# Side-chain changes in a minibinder against a bacterial transcription elongation factor

The target was a transcription elongation factor from Alphaproteobacteria, possibly a single domain of the protein. Its site comprised a helical surface near the C-terminus, together with neighboring strands and a short loop. The binder was a 64-residue helical minibinder.

Target sequence: MRSMSFAVVRELVLPNGRRADVVGLSPSGAIWIVEVKSCVDDFRVDQKWPEYMEFADALFFAVSPQFPQELLPAETGLMLADRYGGEIVREAPEERLAAARRKAMTLRFARAAAFSLQMLADPDIERA

Starting binder sequence: MAKEKFEELRRLIDEVAERSPGDSGRAEPLNALRAFYAFFAENDDDVEDEDLEEFIRILRSVLS

In silico complex, binder last:
Amino acid sequence: MRSMSFAVVRELVLPNGRRADVVGLSPSGAIWIVEVKSCVDDFRVDQKWPEYMEFADALFFAVSPQFPQELLPAETGLMLADRYGGEIVREAPEERLAAARRKAMTLRFARAAAFSLQMLADPDIERA
Amino acid sequence: MAKEKFEELRRLIDEVAERSPGDSGRAEPLNALRAFYAFFAENDDDVEDEDLEEFIRILRSVLS
Repeated sequence: MRSMSFAVVRELVLPNGRRADVVGLSPSGAIWIVEVKSCVDDFRVDQKWPEYMEFADALFFAVSPQFPQELLPAETGLMLADRYGGEIVREAPEERLAAARRKAMTLRFARAAAFSLQMLADPDIERA
Repeated sequence: MAKEKFEELRRLIDEVAERSPGDSGRAEPLNALRAFYAFFAENDDDVEDEDLEEFIRILRSVLS
């Protein structure tokens, strides 16, 4: 995942209320969403995955090498991932975000990162 | 004005990174804030002052 020079935030809530598994921001400002699917049922119950495309330049599914890849939509990117890393096996078609949407997503990305730092700095907050 | 707050934000990000232990779990969020800074420094400097002030406040609280 990080081997592609993207900075990442995990479990980011999008403006439509959905939670993306991983959102990446590249040095050039590209925004990628990566949705992890652990099994076929995980994918089949998610009939709203196209909604992620509204908030990213590219959408990838990330699956294990054992996942039956032919069941995944052809119009997204595909990554094979295990506990040691990930590899892009199909590039995603890019649908460029409008400037206003890109700005909003980049700010949302940054807020989640700042909040993570705040939570790590105050380990007593969550015990209460 | 926003330019000055951008520079303050960069300094605060760097200071948090300097004070963070290598195993603190802060690398991912720090990297994300650096990417955010780089994007707006290069492409769009009309970020609202309120948003910049929020990030500055959070980073200052992390340092205190």

All structures and outcomes were computed, not measured, with each design judged at its predicted interface.

In the starting model, binder helix 2 lay across the target's helix and strands, while binder helix 3 ran along the target's helix. Each design was made from, and compared with, the best design so far, called the parent. All changes were to the binder, and residues belong to the binder unless assigned to the target.

## 1. Arg26Gln, Asn31Gln, Ala35Leu and Ser61Gly

After these changes, predicted affinity was lower. In helix 2, Gln26 added target Leu120 to its contact with Leu117, Gln31 settled against target Ala7, and Leu35 reached beyond target Leu25 to Ala7, Ser26 and Pro27. However, Gly61 gave up a faint contact with target Gln118, and Asp46 lost its backbone hydrogen bond to target Lys103. That loss, or glycine's tendency to loosen a helix, may have outweighed the extra packing.

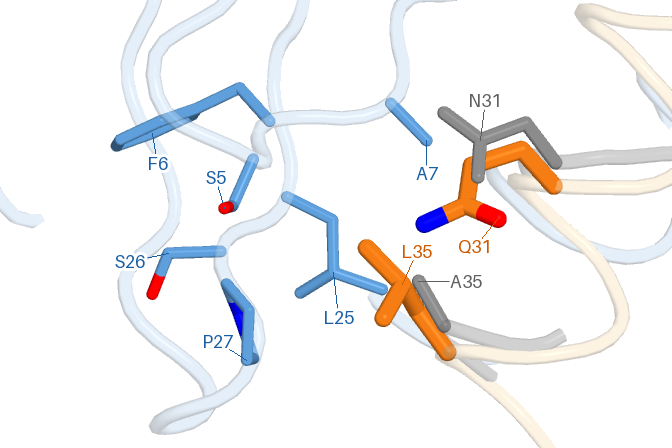
Ala35Leu and Asn31Gln with target Ala7, Leu25, Ser26 and Pro27; in close-ups, old side chains are gray, new ones orange and target residues blue. Throughout, dashed lines are the polar contacts of just the one model drawn; some don't hold up in repeat predictions, and the text doesn't count them.

## 2. Ser24Asp, Glu28Arg, Leu30Val and Leu33Asp

With these helix 2 changes in place, the parent was predicted to be by far the better binder. No reliable complex emerged. Leu33 had rested on target Ala110, Ala113 and Ala114, a nonpolar patch ill suited to a carboxylate. Arg28 also put a positive charge where glutamate had paired with target Arg10. Either could explain the result, although the other changes could have contributed.

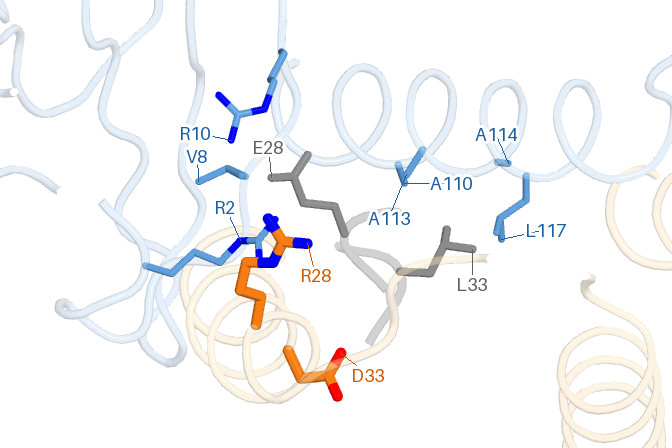
Leu33Asp and Glu28Arg, laid onto the parent's pose, with target Val8, Arg10, Ala110, Ala113 and Ala114.

## 3. Ile58Val and Ser61Asp

Computationally, this design bound comparably to the parent, which was retained. In helix 3, the shorter Val58 still lay against target Ala114 and Gln118, while Asp61 made no steady contact. Leu33 lost contact with target Ala114, and Glu54 lost its salt bridge to target Arg111, apparently at little net cost.

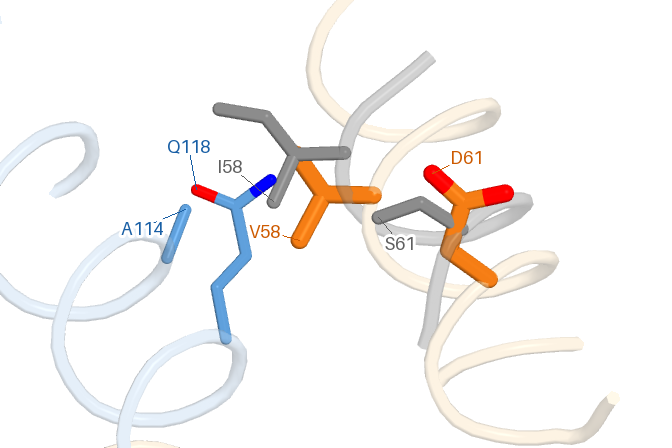
Ile58Val and Ser61Asp with target Ala114 and Gln118.

## 4. Pro29Trp, Leu30Val, Leu59Lys and Val62Ala

For this combination, the prediction was much looser binding, without a dependable pose. All four original residues had touched target Leu117, although Leu59 did so only lightly. Pro29 had also fitted against target Ala113 and Ser116, where tryptophan may have been too large. Shortening Leu30 and Val62 and introducing a charge at position 59 may also have eroded this hydrophobic cluster.

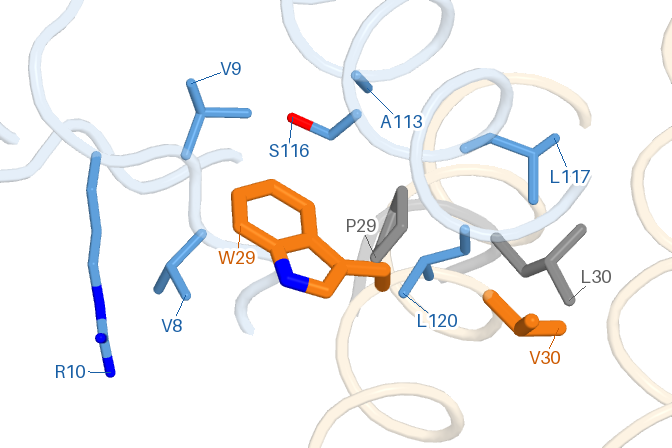
Pro29Trp and Leu30Val with target Ala113, Ser116, Leu117 and Leu120.

## 5. Glu28Trp

After Glu28Trp, modelled affinity fell. Glutamate had contacted target Val8 and formed a salt bridge with target Arg10. Tryptophan instead lay against target Ala7, Val9, Ala113 and Ser116. Phe39 gained contact with target Lys103, but Pro29, Leu30 and Leu33 lost contacts with target Ser116, Leu117 and Ala113, respectively. The large ring probably disturbed the seating of helix 2, besides removing the charge pair.

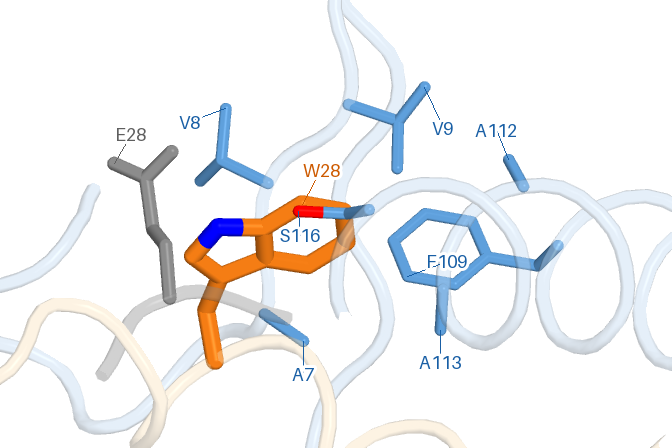
Glu28Trp with target Ala7, Val8, Val9, Ala113 and Ser116.

## 6. Gly25Ser, Glu28Met, Leu33Phe and Val62Ile

Once these changes were made, the parent was expected to bind far better, and the new design could not be placed with confidence. Methionine could not form the salt bridge to target Arg10. The other changes added bulk, at position 25 near target Leu120, position 33 over the target's alanine patch and position 62 beside target Leu117 and Ala121. Crowding was plausible, but no single cause could be assigned.

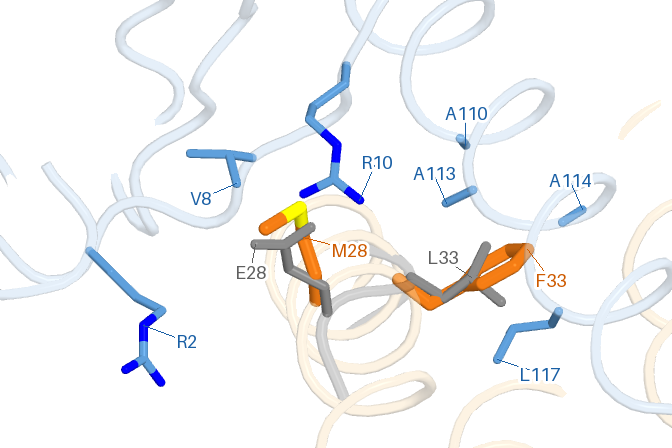
Leu33Phe and Glu28Met with target Val8, Arg10, Ala110, Ala113 and Ala114.

## 7. Glu28Asp, Leu33Phe, Asp44Pro and Val62Ala

In the calculations, this design bound less favorably than the parent. Asp28 only grazed target Val8 and did not pair with Arg10. Phe33 kept target Ala113 and Ala114 but lost Ala110, and Ala62 kept target Leu117 but lost Ala121. Loop position 44 remained away from the interface.

Some new packing appeared elsewhere, but the Asp46 hydrogen bond, the Glu54 salt bridge and the contact of Leu30 with target Leu117 disappeared. The surviving pose suggested that Leu33Phe alone did not account for design 6.

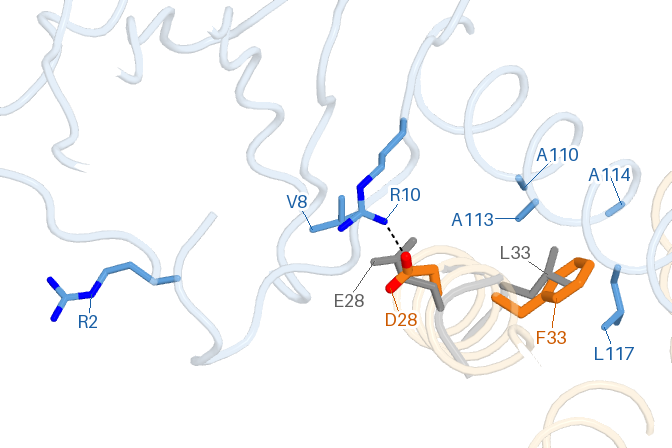
Leu33Phe and Glu28Asp with target Val8, Arg10, Ala110, Ala113 and Ala114.

## 8. Phe39Met and Leu59Phe

For this pair, binding was predicted to be looser. Phe39, in helix 2, had contacted target Gly29, Arg102 and Thr106. Methionine exchanged target Arg102 for Leu25, and Phe36 lost contact with target Thr106. Phe59 packed more fully on target Leu117 than leucine had, but this may not have offset replacing a rigid ring with a flexible chain at position 39.

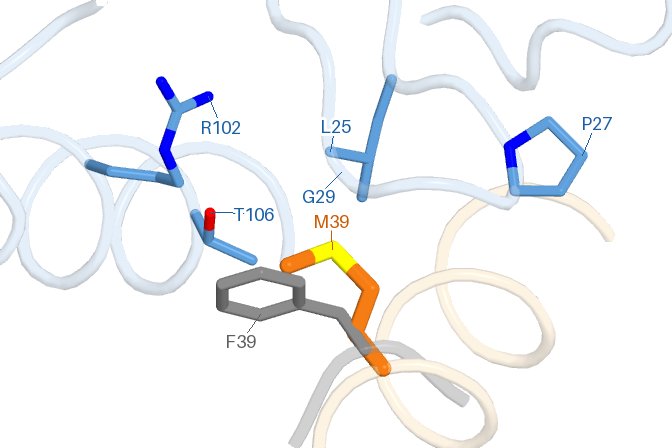
Phe39Met with target Leu25, Gly29, Arg102 and Thr106.

## 9. Leu30Ala and Ala32Gly

After these changes, computed affinity was far lower, and the pose was uncertain. Leu30 had covered target Leu117, and Ala32 had sat against target Phe109. Both changes removed nonpolar surface from helix 2, and glycine may also have destabilized that helix. Their separate effects were not resolved.

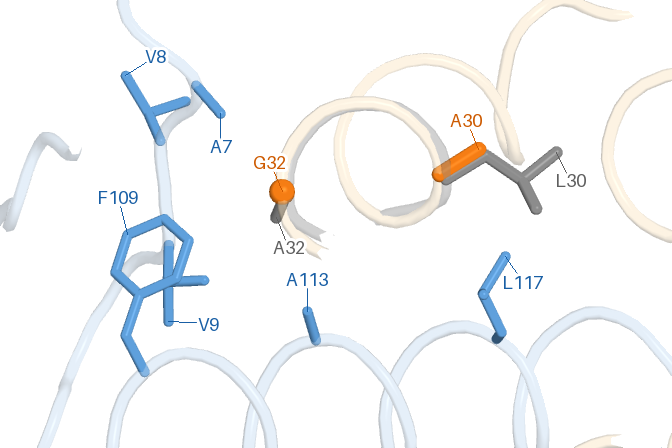
Ala32Gly and Leu30Ala with target Phe109, Ala113 and Leu117.

## 10. Pro21Ala, Arg26Ala, Phe55Leu and Ile58Pro

With these changes, the parent was outperformed in predicted binding, and this design became the new parent. Loop position 21 made no steady contact before or after. Ala26 only brushed target Leu117 and Leu120, whereas arginine had packed on Leu117. In helix 3, Leu55 kept target Ala110 and Arg111 but released Leu107 and Ala114, while Pro58 retained target Ala114 and Gln118.

Asp51 switched its salt bridge from target Arg111 to Lys103, and Phe40 lost contact with that lysine. Smaller side chains may have let the helices settle better, but the contacts did not clearly explain the gain.

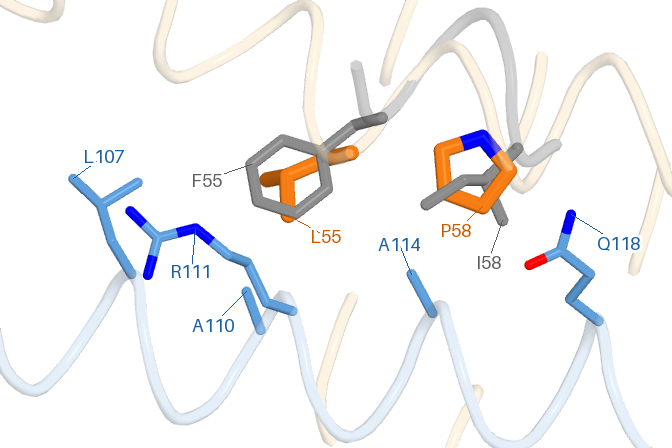
Phe55Leu and Ile58Pro with target Leu107, Ala110, Arg111, Ala114 and Gln118.

## 11. Gly25Pro, Glu28Lys, Leu33Pro and Asp51Ser

Computationally, this design bound far less favorably than the parent and had no trustworthy pose. The prolines may have distorted helix 2, and one replaced the leucine covering the target's alanine patch. The other changes removed the acidic partners of target Arg10 and Lys103, with Lys28 likely to repel the arginine.

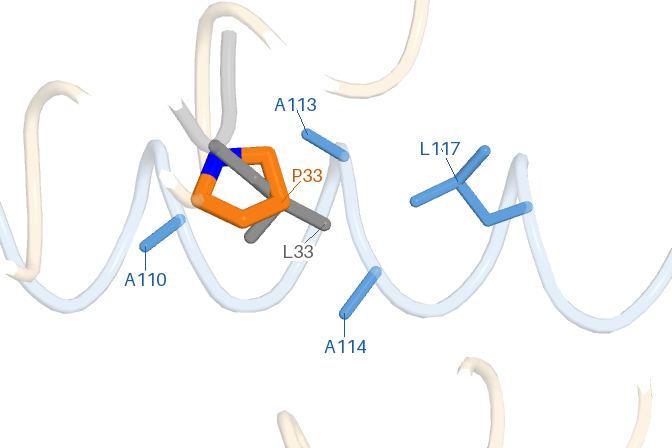
Leu33Pro with target Ala110, Ala113, Ala114 and Leu117.

## 12. Val16Phe, Glu28Asp, Leu30Lys and Leu33Gly

For these changes, the models indicated much weaker binding and gave no convincing complex. Val16, in helix 1, and Leu30 had both packed on target Leu117, where added bulk and a charge could be hard to accommodate. Gly33 offered no side chain to cover the target's alanine patch, and Asp28 had a shorter reach toward target Arg10.

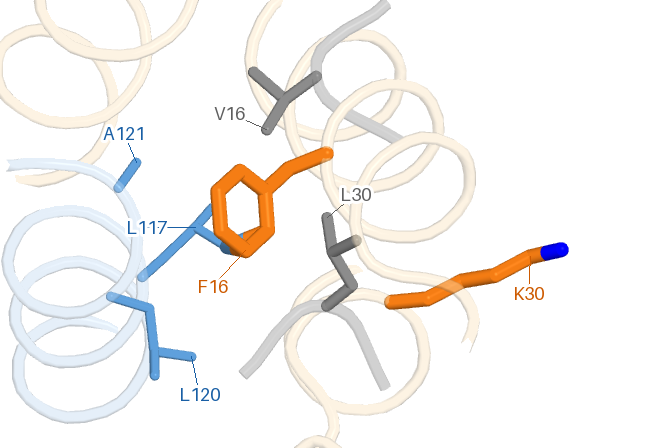
Val16Phe and Leu30Lys with target Leu117, Leu120 and Ala121.

## 13. Glu28Asp, Val47Pro, Glu48Gln and Leu59Val

After these changes, expected affinity was lower. This time Asp28 preserved both the contact with target Val8 and the salt bridge to Arg10. In the loop, Pro47 grazed target Lys103 while Gln48 moved out of contact, and Val59 packed on target Ala114.

Asp45 replaced Asp51 as the partner of target Lys103, Asp51 returned to target Arg111, and Val62 lost contact with target Gln118. These exchanges gave no clear reason for the decline.

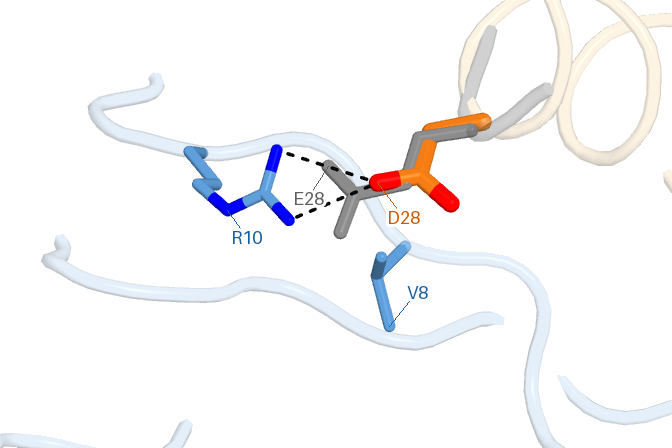
Glu28Asp with target Val8 and Arg10.

## 14. Val62Ser

With Val62Ser in place, the parent was roughly matched in predicted binding and was retained. Valine, near the end of helix 3, had packed on target Leu117, Gln118 and Ala121, which serine touched only lightly. New contacts from Leu59 to target Ala114 and Leu117, and from Ser61 to target Gln118, may have compensated.

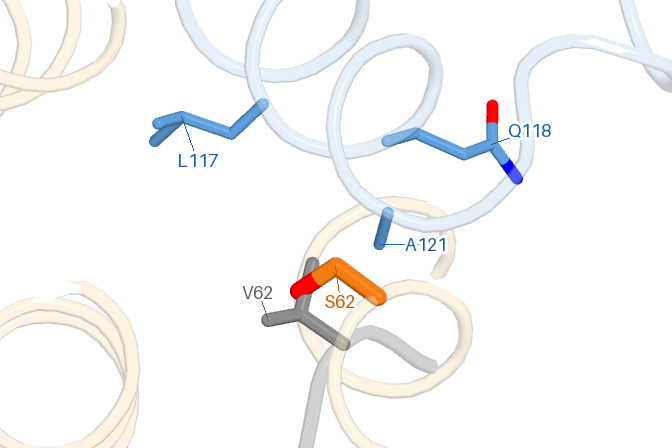
Val62Ser with target Leu117, Gln118 and Ala121.

## 15. Glu28Tyr and Ala35Ser

In the model, this design bound less favorably than the parent. Ser35 kept alanine's contact with target Leu25 and added hydrogen bonding to the backbone of target Leu25 and Ser26. Tyr28, however, made only marginal contact with target Val8 and no salt bridge. As with design 5, losing the acid was a plausible cause, although the serine's own effect was unknown.

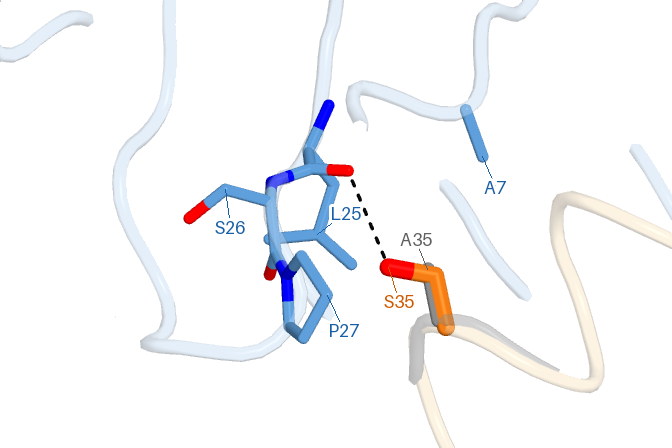
Ala35Ser with target Ala7, Leu25, Ser26 and Pro27.

## 16. Asp46Pro

For Asp46Pro, tighter binding was predicted, and this design became the parent. Position 46, in the loop between helices 2 and 3, kept its backbone hydrogen bond to target Lys103, presumably through the carbonyl. Phe40 and Asp45 now packed on that lysine, and Asp45 took over the salt bridge from Asp51. Proline may have stiffened the loop in a shape that held these groups around the lysine.

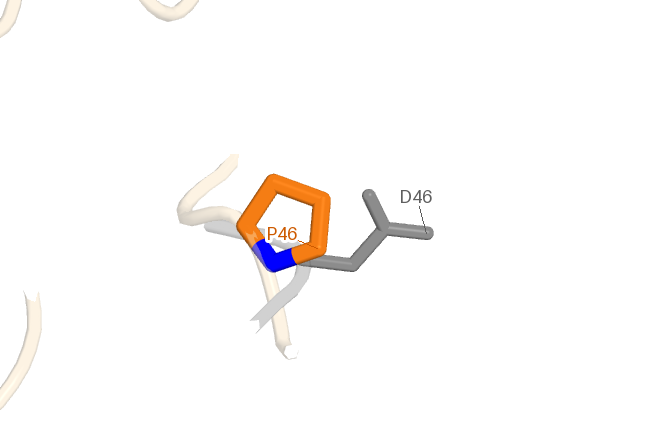
Asp46Pro, with no target residue close enough to be drawn.

## 17. Ala32Val

After Ala32Val, predicted affinity was far lower. Valine kept the contact with target Phe109 and added target Ala7, Val9 and Ala113, while neighboring Leu33 lost target Ala114. The branched side chain probably wedged into a space sized for a methyl group and hindered the seating of helix 2. More contacts did not mean a better fit.

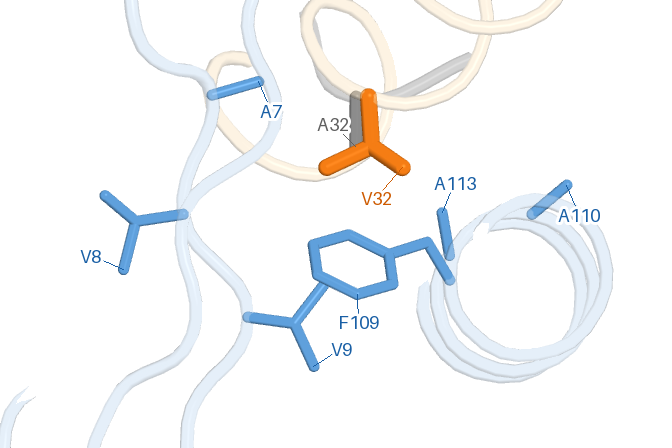
Ala32Val with target Ala7, Val9, Phe109 and Ala113.

## 18. Asn31Arg and Phe39Tyr

With this pair, the parent was surpassed in computed binding, and both changes were kept. Arg31 packed on target Ala7, as asparagine had. Tyr39 retained the parent's contacts with target Ser28 and Gly29 but lost Arg102. Arginine's greater helix propensity or tyrosine's more polar ring may have helped, but neither change was isolated and the contacts did not explain the gain.

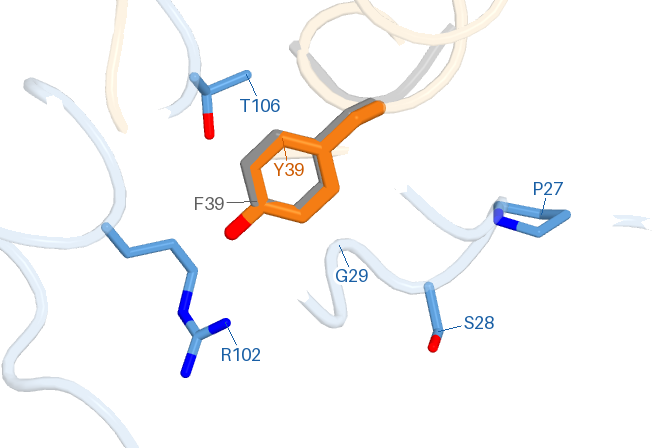
Phe39Tyr with target Pro27, Ser28, Gly29, Arg102 and Thr106.

## Final design

Design 18 was the best overall, with a confidently modelled interface and far better predicted binding than the start. It carried Pro21Ala, Arg26Ala, Asn31Arg, Phe39Tyr, Asp46Pro, Phe55Leu and Ile58Pro.

Final binder sequence: MAKEKFEELRRLIDEVAERSAGDSGAAEPLRALRAFYAYFAENDDPVEDEDLEELIRPLRSVLS

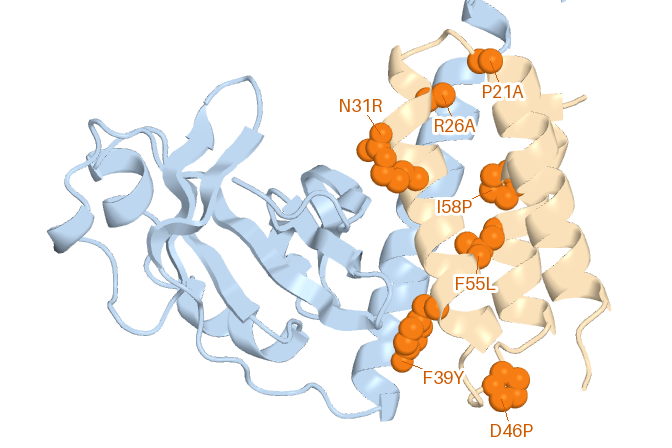
The final complex, with the target pale blue, the binder pale orange and side chains that differ from the start as orange spheres.

## What the predictions favored

The predictions favored a closely fitted, nonpolar face on helix 2. This comprised Leu33 on the target's alanine patch, Ala32 against target Phe109, and Pro29 and Leu30 on target Leu117. Phe36 and Phe40, never varied, covered the region around target Thr106. Every design altering position 29, 30 or 33 fared worse, although always with other changes present.

Around this core, the models favored glutamate at position 28 facing target Arg10 and an aromatic ring at position 39 beside the target's loop. Proline at position 46 was preferred, with Asp45 pairing with target Lys103. Helix 3 was more tolerant: Leu55 and Pro58 were accommodated, Glu54 paired with target Arg111, and position 62 accepted serine.

The clearest changes to avoid were added bulk at position 32 and a large aromatic group in place of Glu28. Charges or glycine in the nonpolar core also accompanied large predicted losses. Overall, the predictions favored snug packing and well-placed acidic groups over simply enlarging the contact surface.